# An antibody Fv against a helical GTP-binding protein

An arginine stands in a loop at one edge of this site, offering a positive charge, hydrogen-bond donors and a long stem to pack against. Beside it, helices mix small nonpolar side chains with glutamates. The target is a GTP-binding protein, possibly a single domain of it, and the binder is an antibody Fv. All structures and binding outcomes here come from computation; none has been measured.

Target: MPANLPPQYFEAEKTCRLAKRPEEKIAALEEMLAIMPKHKGTDHLRAELRGRIAKLTQLATKKSGVHRASMAIEKEGAAQ

Starting Fv: VH: QVQLVQSGAEVKKPGSSVKVSCKASGYTLTYSFMNWVRQAPGQGLEWMGRVNGYFGDTDYAEKFKKRVTITADKSTSTAYMELSSLRSEDTAVYYCARLSTPKGGLDYWGQGTLVTVSS VL: EIVLTQSPDFQSVTPKEKVTITCSANSASPLMYWYQQKPDQSPKLWVHGASKLASGVPSRFSGSGSGTDFTLTINSLEAEDAATYYCHHRSAEGNTFGGGTKVEIK

The prefixes H: and L: mark the binder's heavy and light chains, and unprefixed residues belong to the target. Numbering is sequential along each chain, without an antibody scheme. Each mutant is made from, and compared with, the incumbent, the best design so far.

## L:K52R

L:K52R is expected to leave binding about the same, so the starting design remains the incumbent. In CDR-L2, L:K52 forms a salt bridge with E24 and packs against R21 despite their like charges. Arginine loses that packing but keeps both the bridge and the uneasy proximity, so the electrostatics hardly change.

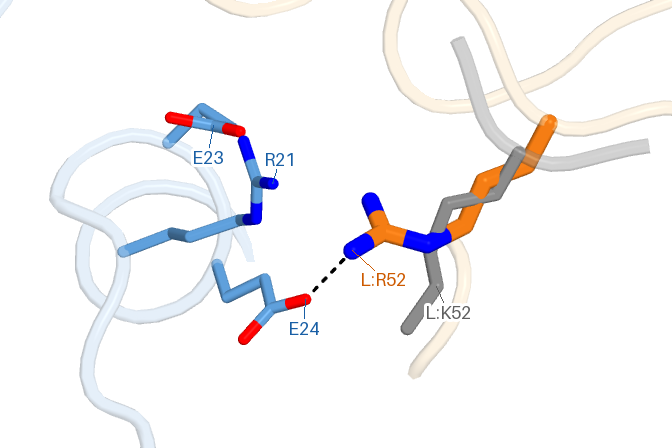
L:K52R near R21, E23 and E24, with the old side chain gray, the new one orange and target residues blue. Each close-up shows one of several predicted models, with close polar atoms joined by dashes; the text goes by what most predictions agree on, which may be fewer bonds.

## H:Y31Q/H:P102D/L:P30L

The mutant H:Y31Q/H:P102D/L:P30L is expected to be a weaker binder and is dropped. In the incumbent, H:Y31 lies over P6, P7 and Q8, H:P102 rests on T15, and L:P30 meets I26 and T57. Exchanging these rings for more flexible side chains may loosen the fit, but the mutant cannot be placed reliably, and no single edit can be blamed.

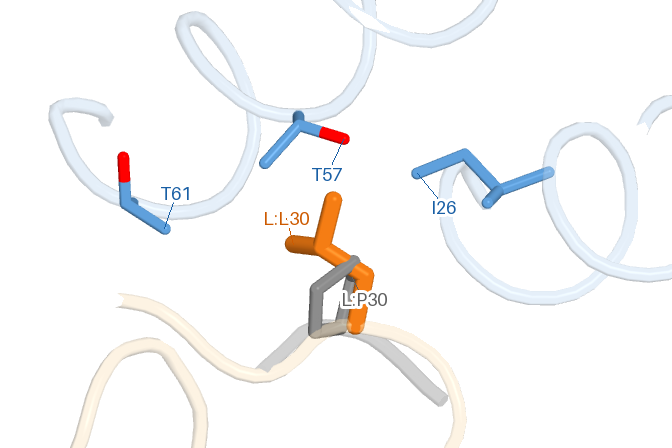
L:P30L, laid onto the incumbent's pose, beside I26, T57 and T61.

## H:Y31K/H:Y54R/L:S91N

A weaker binder is expected from H:Y31K/H:Y54R/L:S91N. Both tyrosines originally pack on P6, and H:Y54 also hydrogen-bonds to the N4 backbone; L:S91 only grazes E30. Aromatic faces stack well on proline, a fit that long cationic chains probably reproduce poorly. The mutant's own contacts are uncertain, and the incumbent stays.

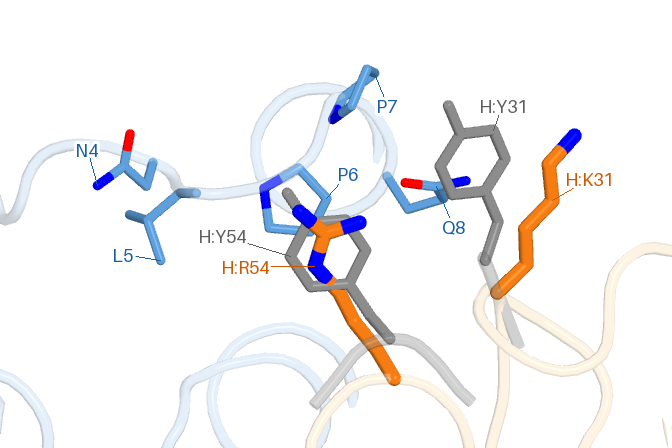
H:Y54R and H:Y31K along the target stretch from N4 to Q8.

## H:T101V

With H:T101V, the Fv is expected to be a weaker binder. This CDR-H3 threonine packs on E31 and hydrogen-bonds to it. Valine, similar in shape but lacking the hydroxyl, merely brushes T15 and E31. H:F33 gains packing on E31 and L:R90 bonds to the A27 backbone, apparently without making up the difference. A nonpolar group may sit poorly beside the carboxylate, and threonine is kept.

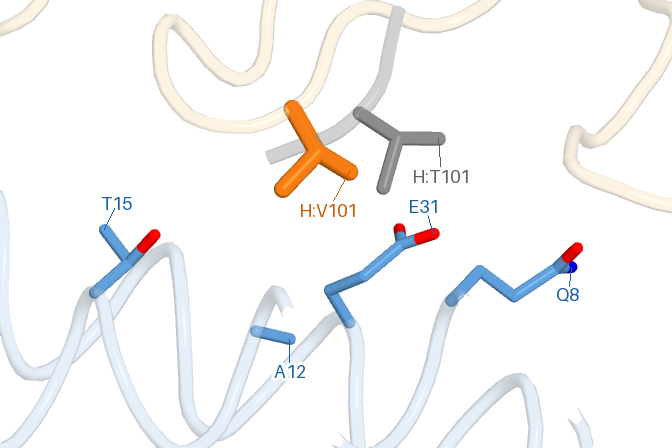
H:T101V among Q8, A12, T15 and E31.

## H:Y31F/H:F33L/L:L31F

Combining H:Y31F/H:F33L/L:L31F gives what is expected to be a weaker binder, and it is set aside. The edits remove a hydroxyl near P6–Q8, take a ring away from A34 and I35, and enlarge the leucine that fits against I26, A27 and E30. All the new side chains are hydrophobic, which suggests that shape matters too, though no dependable pose shows where the trouble lies.

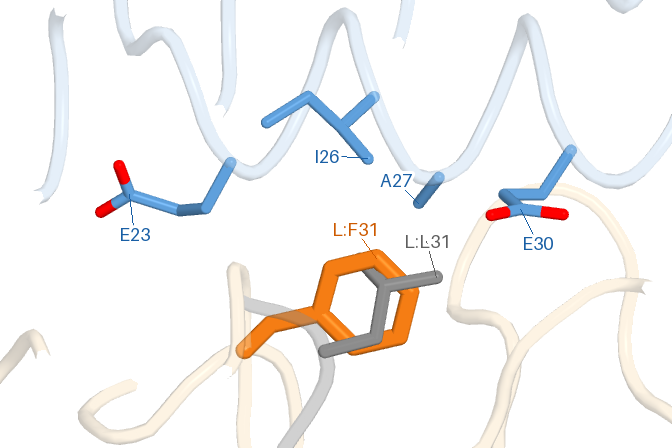
L:L31F, overlaid on the incumbent's pose, facing E23, I26, A27 and E30.

## L:E93W

L:E93W is expected to make the Fv a weaker binder. The CDR-L3 glutamate forms a salt bridge with R50, which neutral, bulky tryptophan cannot do. The mutant's placement is unresolved, so lost charge pairing is a plausible cause, with crowding another. Glutamate stays.

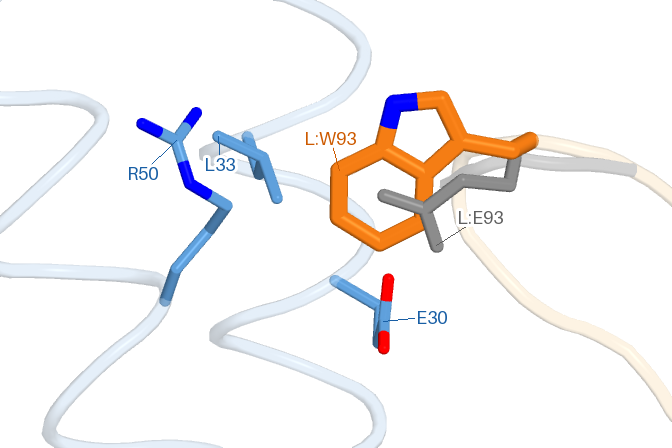
L:E93W near E30, L33 and R50.

## H:F33L/L:L31E/L:R90Y

The mutant H:F33L/L:L31E/L:R90Y is expected to be a far weaker binder and goes no further. Besides shrinking the side chain on A34 and I35, it puts a carboxylate where leucine meets I26, A27 and E30, and removes an arginine lying loosely by E30 and E31. Repulsion from this acidic helix is a reasonable inference, although no trustworthy pose supports it.

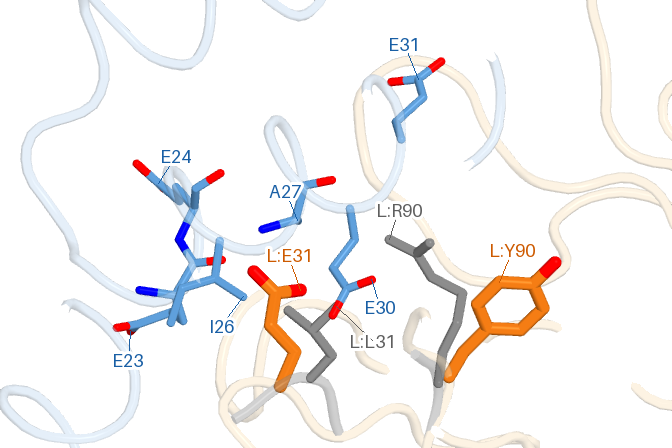
L:L31E and L:R90Y, laid onto the incumbent's pose, near I26, A27, E30 and E31.

## L:A54I

No real change in binding is expected from L:A54I. Neither alanine nor isoleucine holds a lasting target contact from this part of CDR-L2, so the added hydrophobic surface seems to have nothing to cover. The incumbent is unchanged.

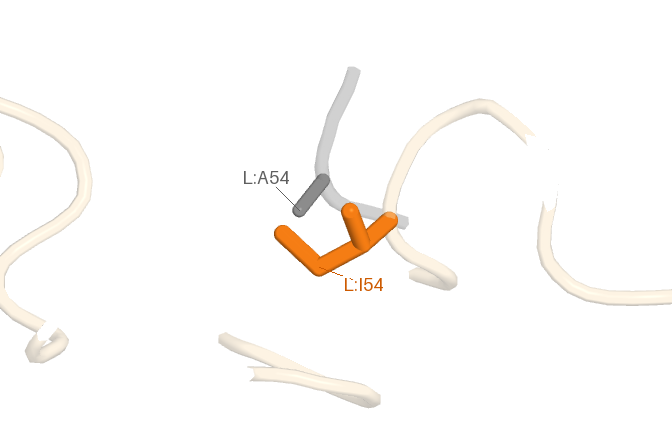
L:A54I, with no target residue close enough to draw.

## L:G49S

With L:G49S, expected binding stays about level. The glycine backbone hydrogen-bonds to R21, whereas serine only skims that residue, and the bridge from L:K52 to E24 also goes. A new bond from L:R90 to the A27 backbone may compensate, or these polar contacts may be worth little. The edit is not adopted.

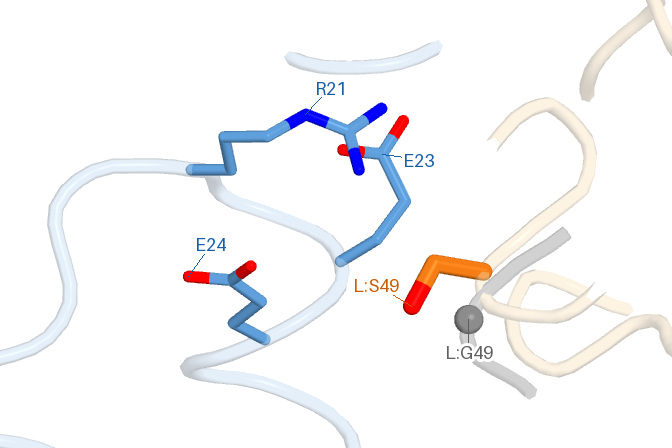
L:G49S beside R21, E23 and E24.

## H:T58N

H:T58N is expected to be neither a stronger nor a weaker binder. Threonine at this CDR-H2 position just reaches K38, and asparagine makes no persistent contact. There seems to be little to lose here, and the incumbent stands.

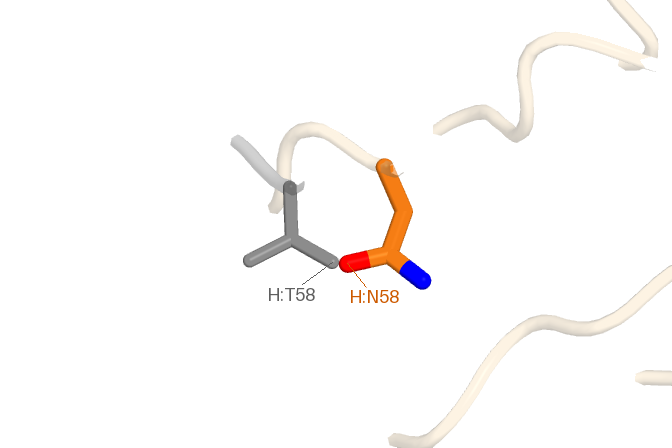
H:T58N, with no target residue within drawing range.

## H:P102E/H:K103R/L:L31T

A much weaker binder is expected from H:P102E/H:K103R/L:L31T, which is discarded. It replaces the proline on T15 with an acid, alters a lysine in faint contact with A27, and shortens the leucine on I26, A27 and E30. Lost packing and a more mobile CDR-H3 could both contribute, but the model settles on no clear arrangement.

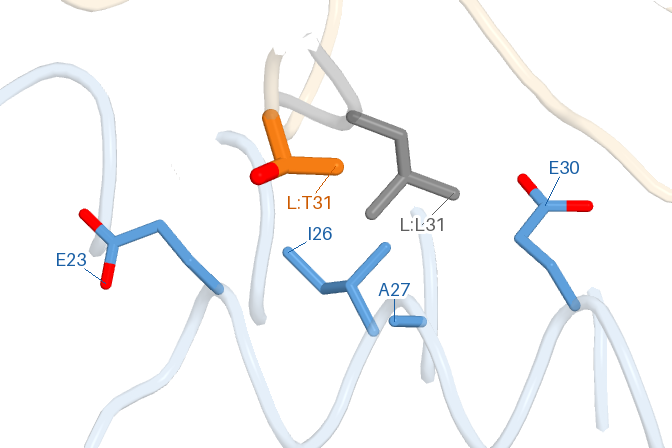
L:L31T opposite E23, I26, A27 and E30.

## H:Y31R/H:N52S/H:P102L

H:Y31R/H:N52S/H:P102L is expected to be a far weaker binder, leaving the incumbent in place. It gives up the aromatic ring on P6–Q8 and the proline on T15, and trims an asparagine at the fringe of A34 and I35. The first two look the likelier costs, since they remove established packing, but the new contacts cannot be read with confidence.

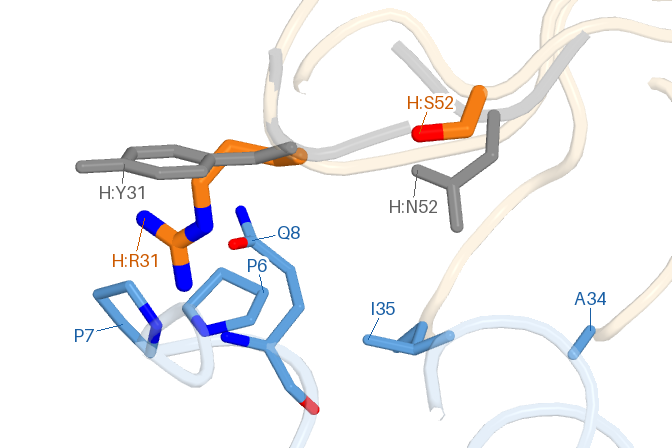
H:Y31R and H:N52S, overlaid on the incumbent's pose, near P6, P7, Q8, A34 and I35.

## H:T101N

For H:T101N, binding is expected to be essentially unchanged, and threonine is retained. Asparagine gives up the hydrogen bond to E31 and finds no steady partner, while L:R90 forms a salt bridge with E31 and H:P102 packs on A12. The threonine's bond is therefore dispensable in this setting. The contrast with valine may reflect asparagine's polarity, or the arrival of another partner for E31.

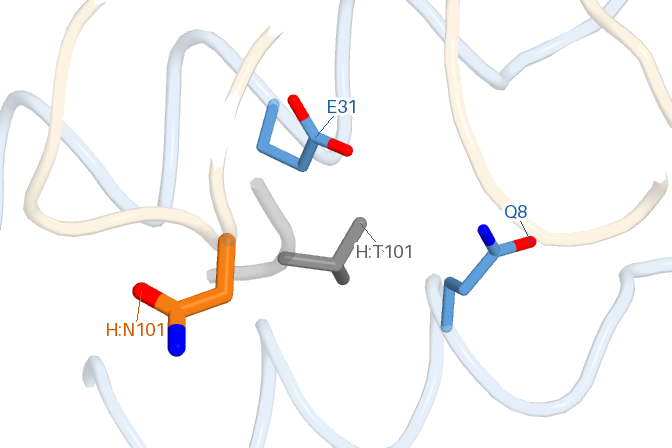
H:T101N near Q8 and E31.

## H:D57E/H:G104Y/L:S91T

The mutant H:D57E/H:G104Y/L:S91T is expected to be a far stronger binder and becomes the incumbent. Glycine at H:104 has no stable contact, whereas tyrosine packs on A12, A27, A28 and E31. Alanines leave shallow space on a helix surface, well suited to a flat ring.

H:E57 hydrogen-bonds to the K38 backbone, where the shorter aspartate only grazes P37 and K38, and L:T91 remains as marginal to E30 as serine. Nearby, H:T101 trades its packing on E31 for packing and a hydrogen bond with E11, and L:R90 bonds to the A27 backbone. The tyrosine is the most conspicuous change, but its share of the gain is not isolated.

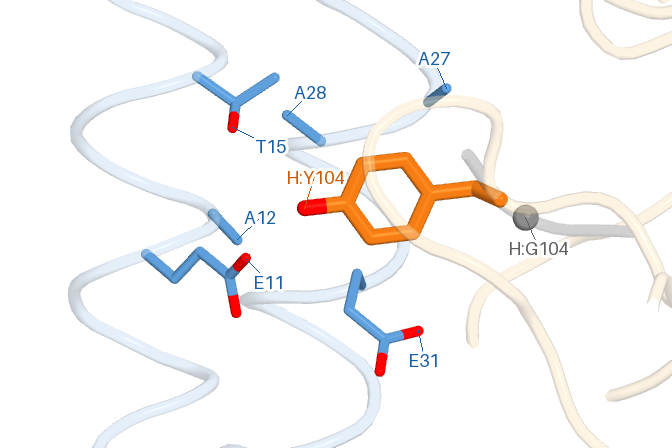
H:G104Y among E11, A12, T15, A27, A28 and E31.

## L:P30A

Adding L:P30A is expected to give a stronger binder, and this mutant takes over as the incumbent. The CDR-L1 proline packs on I26 and T57; alanine touches them only lightly, along with E23 and A60. The contacts do not explain the gain. Removing the ring may ease crowding or let the loop settle differently.

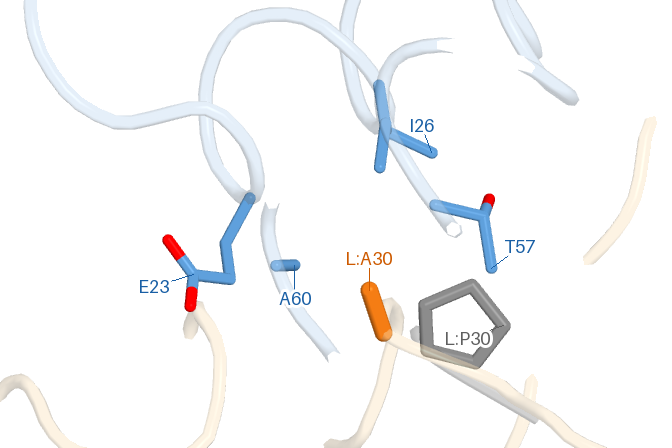
L:P30A beside E23, I26, T57 and A60.

## H:F55Y/L:L31D/L:E93D

H:F55Y/L:L31D/L:E93D is expected to be a much weaker binder and is not kept. H:F55 packs on P6 and P37; tyrosine keeps P37 and bonds to the N4 backbone. L:D93 preserves the bridge to R50, but L:D31 retains only a trace of contact with A27 in place of leucine's packing.

The pose shifts, and H:Y104 loses A27, A28 and E31. H:E57 gains contacts with P37 and the K38 backbone, and H:P102 with E31, but these apparently cannot replace the lost packing.

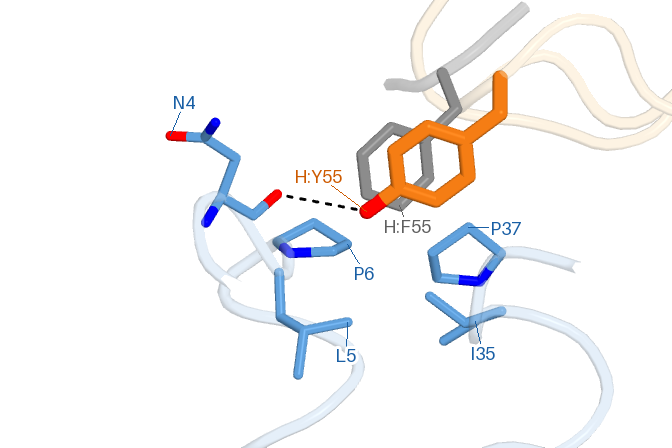
H:F55Y near N4, P6, I35 and P37.

## H:Y31N/H:F55Y/L:K52N

From H:Y31N/H:F55Y/L:K52N, a far weaker binder is expected, so the incumbent holds. H:N31 exchanges ring packing on P7 and Q8 for a backbone hydrogen bond to Q8. L:N52 loses the E24 bridge and the packing on R21. H:Y55 keeps both prolines and bonds to the N4 backbone.

Again H:Y104 leaves A27, A28 and E31 as H:P102 moves onto E31. Both mutants with this pattern carry H:F55Y, so its new bond may pull the heavy chain out of register, though that edit is never tested alone.

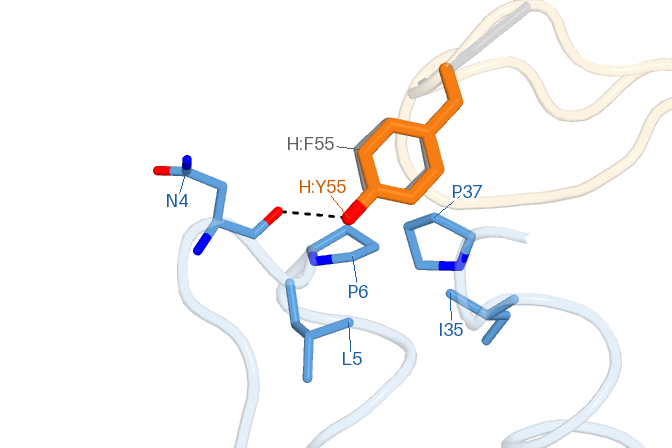
H:F55Y with N4, L5, P6, I35 and P37.

## H:F33L

On its own, H:F33L is expected to produce a weaker binder. The CDR-H1 phenylalanine spans E31, A34 and I35, while leucine packs only on A34. H:N52 gains a bond to the I35 backbone and H:E57 packs on P37, yet the ring's breadth seems to matter more. Phenylalanine stays.

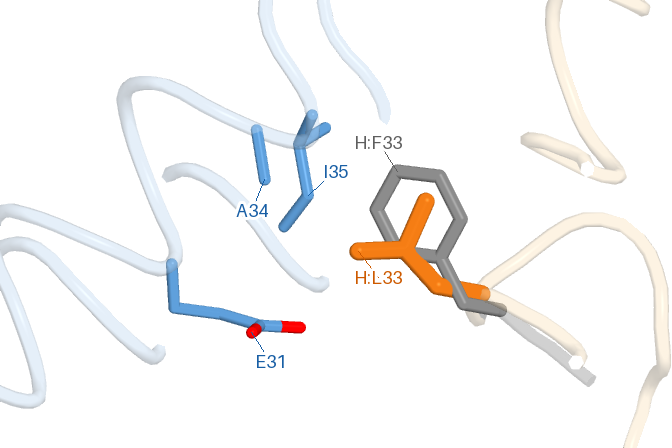
H:F33L against E31, A34 and I35.

## The final design and what the site favors

The best design carries H:D57E/H:G104Y/L:P30A/L:S91T. It is expected to be a far stronger binder than the starting Fv, and its interface is modelled with confidence.

Final Fv: VH: QVQLVQSGAEVKKPGSSVKVSCKASGYTLTYSFMNWVRQAPGQGLEWMGRVNGYFGETDYAEKFKKRVTITADKSTSTAYMELSSLRSEDTAVYYCARLSTPKYGLDYWGQGTLVTVSS VL: EIVLTQSPDFQSVTPKEKVTITCSANSASALMYWYQQKPDQSPKLWVHGASKLASGVPSRFSGSGSGTDFTLTINSLEAEDAATYYCHHRTAEGNTFGGGTKVEIK

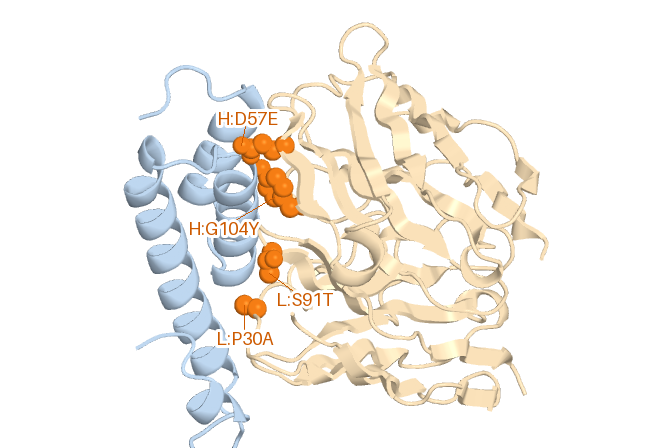
The final complex, with the target pale blue, the binder pale orange and side chains that differ from the start as orange spheres.

The predictions favor broad aromatic cover from the heavy chain: H:Y104 over A12, A27, A28 and E31, H:F33 across E31, A34 and I35, and H:Y31, H:Y54 and H:F55 around P6–Q8 and P37. On the light chain they favor leucine at L:31, against I26, A27 and E30, and a small alanine at L:30. Among these, only H:33 and L:30 are tested by single edits.

Polar partners complete the modelled interface. An acid at L:93 pairs with R50, and L:R90 meets E31 and the A27 backbone. The L:A92 backbone bonds to E30, framework L:S66 bonds to S64, and CDR-L2 engages R21 and E24, where some variation is tolerated.

The predictions argue against leucine at H:33, valine at H:101 and tryptophan at L:93. Less certainly, they disfavor replacing H:Y31, H:P102 or L:L31, especially with an acid facing E30, and adding a hydroxyl at H:55. Above all, they discourage buying new hydrogen bonds at the cost of aromatic packing on the helices.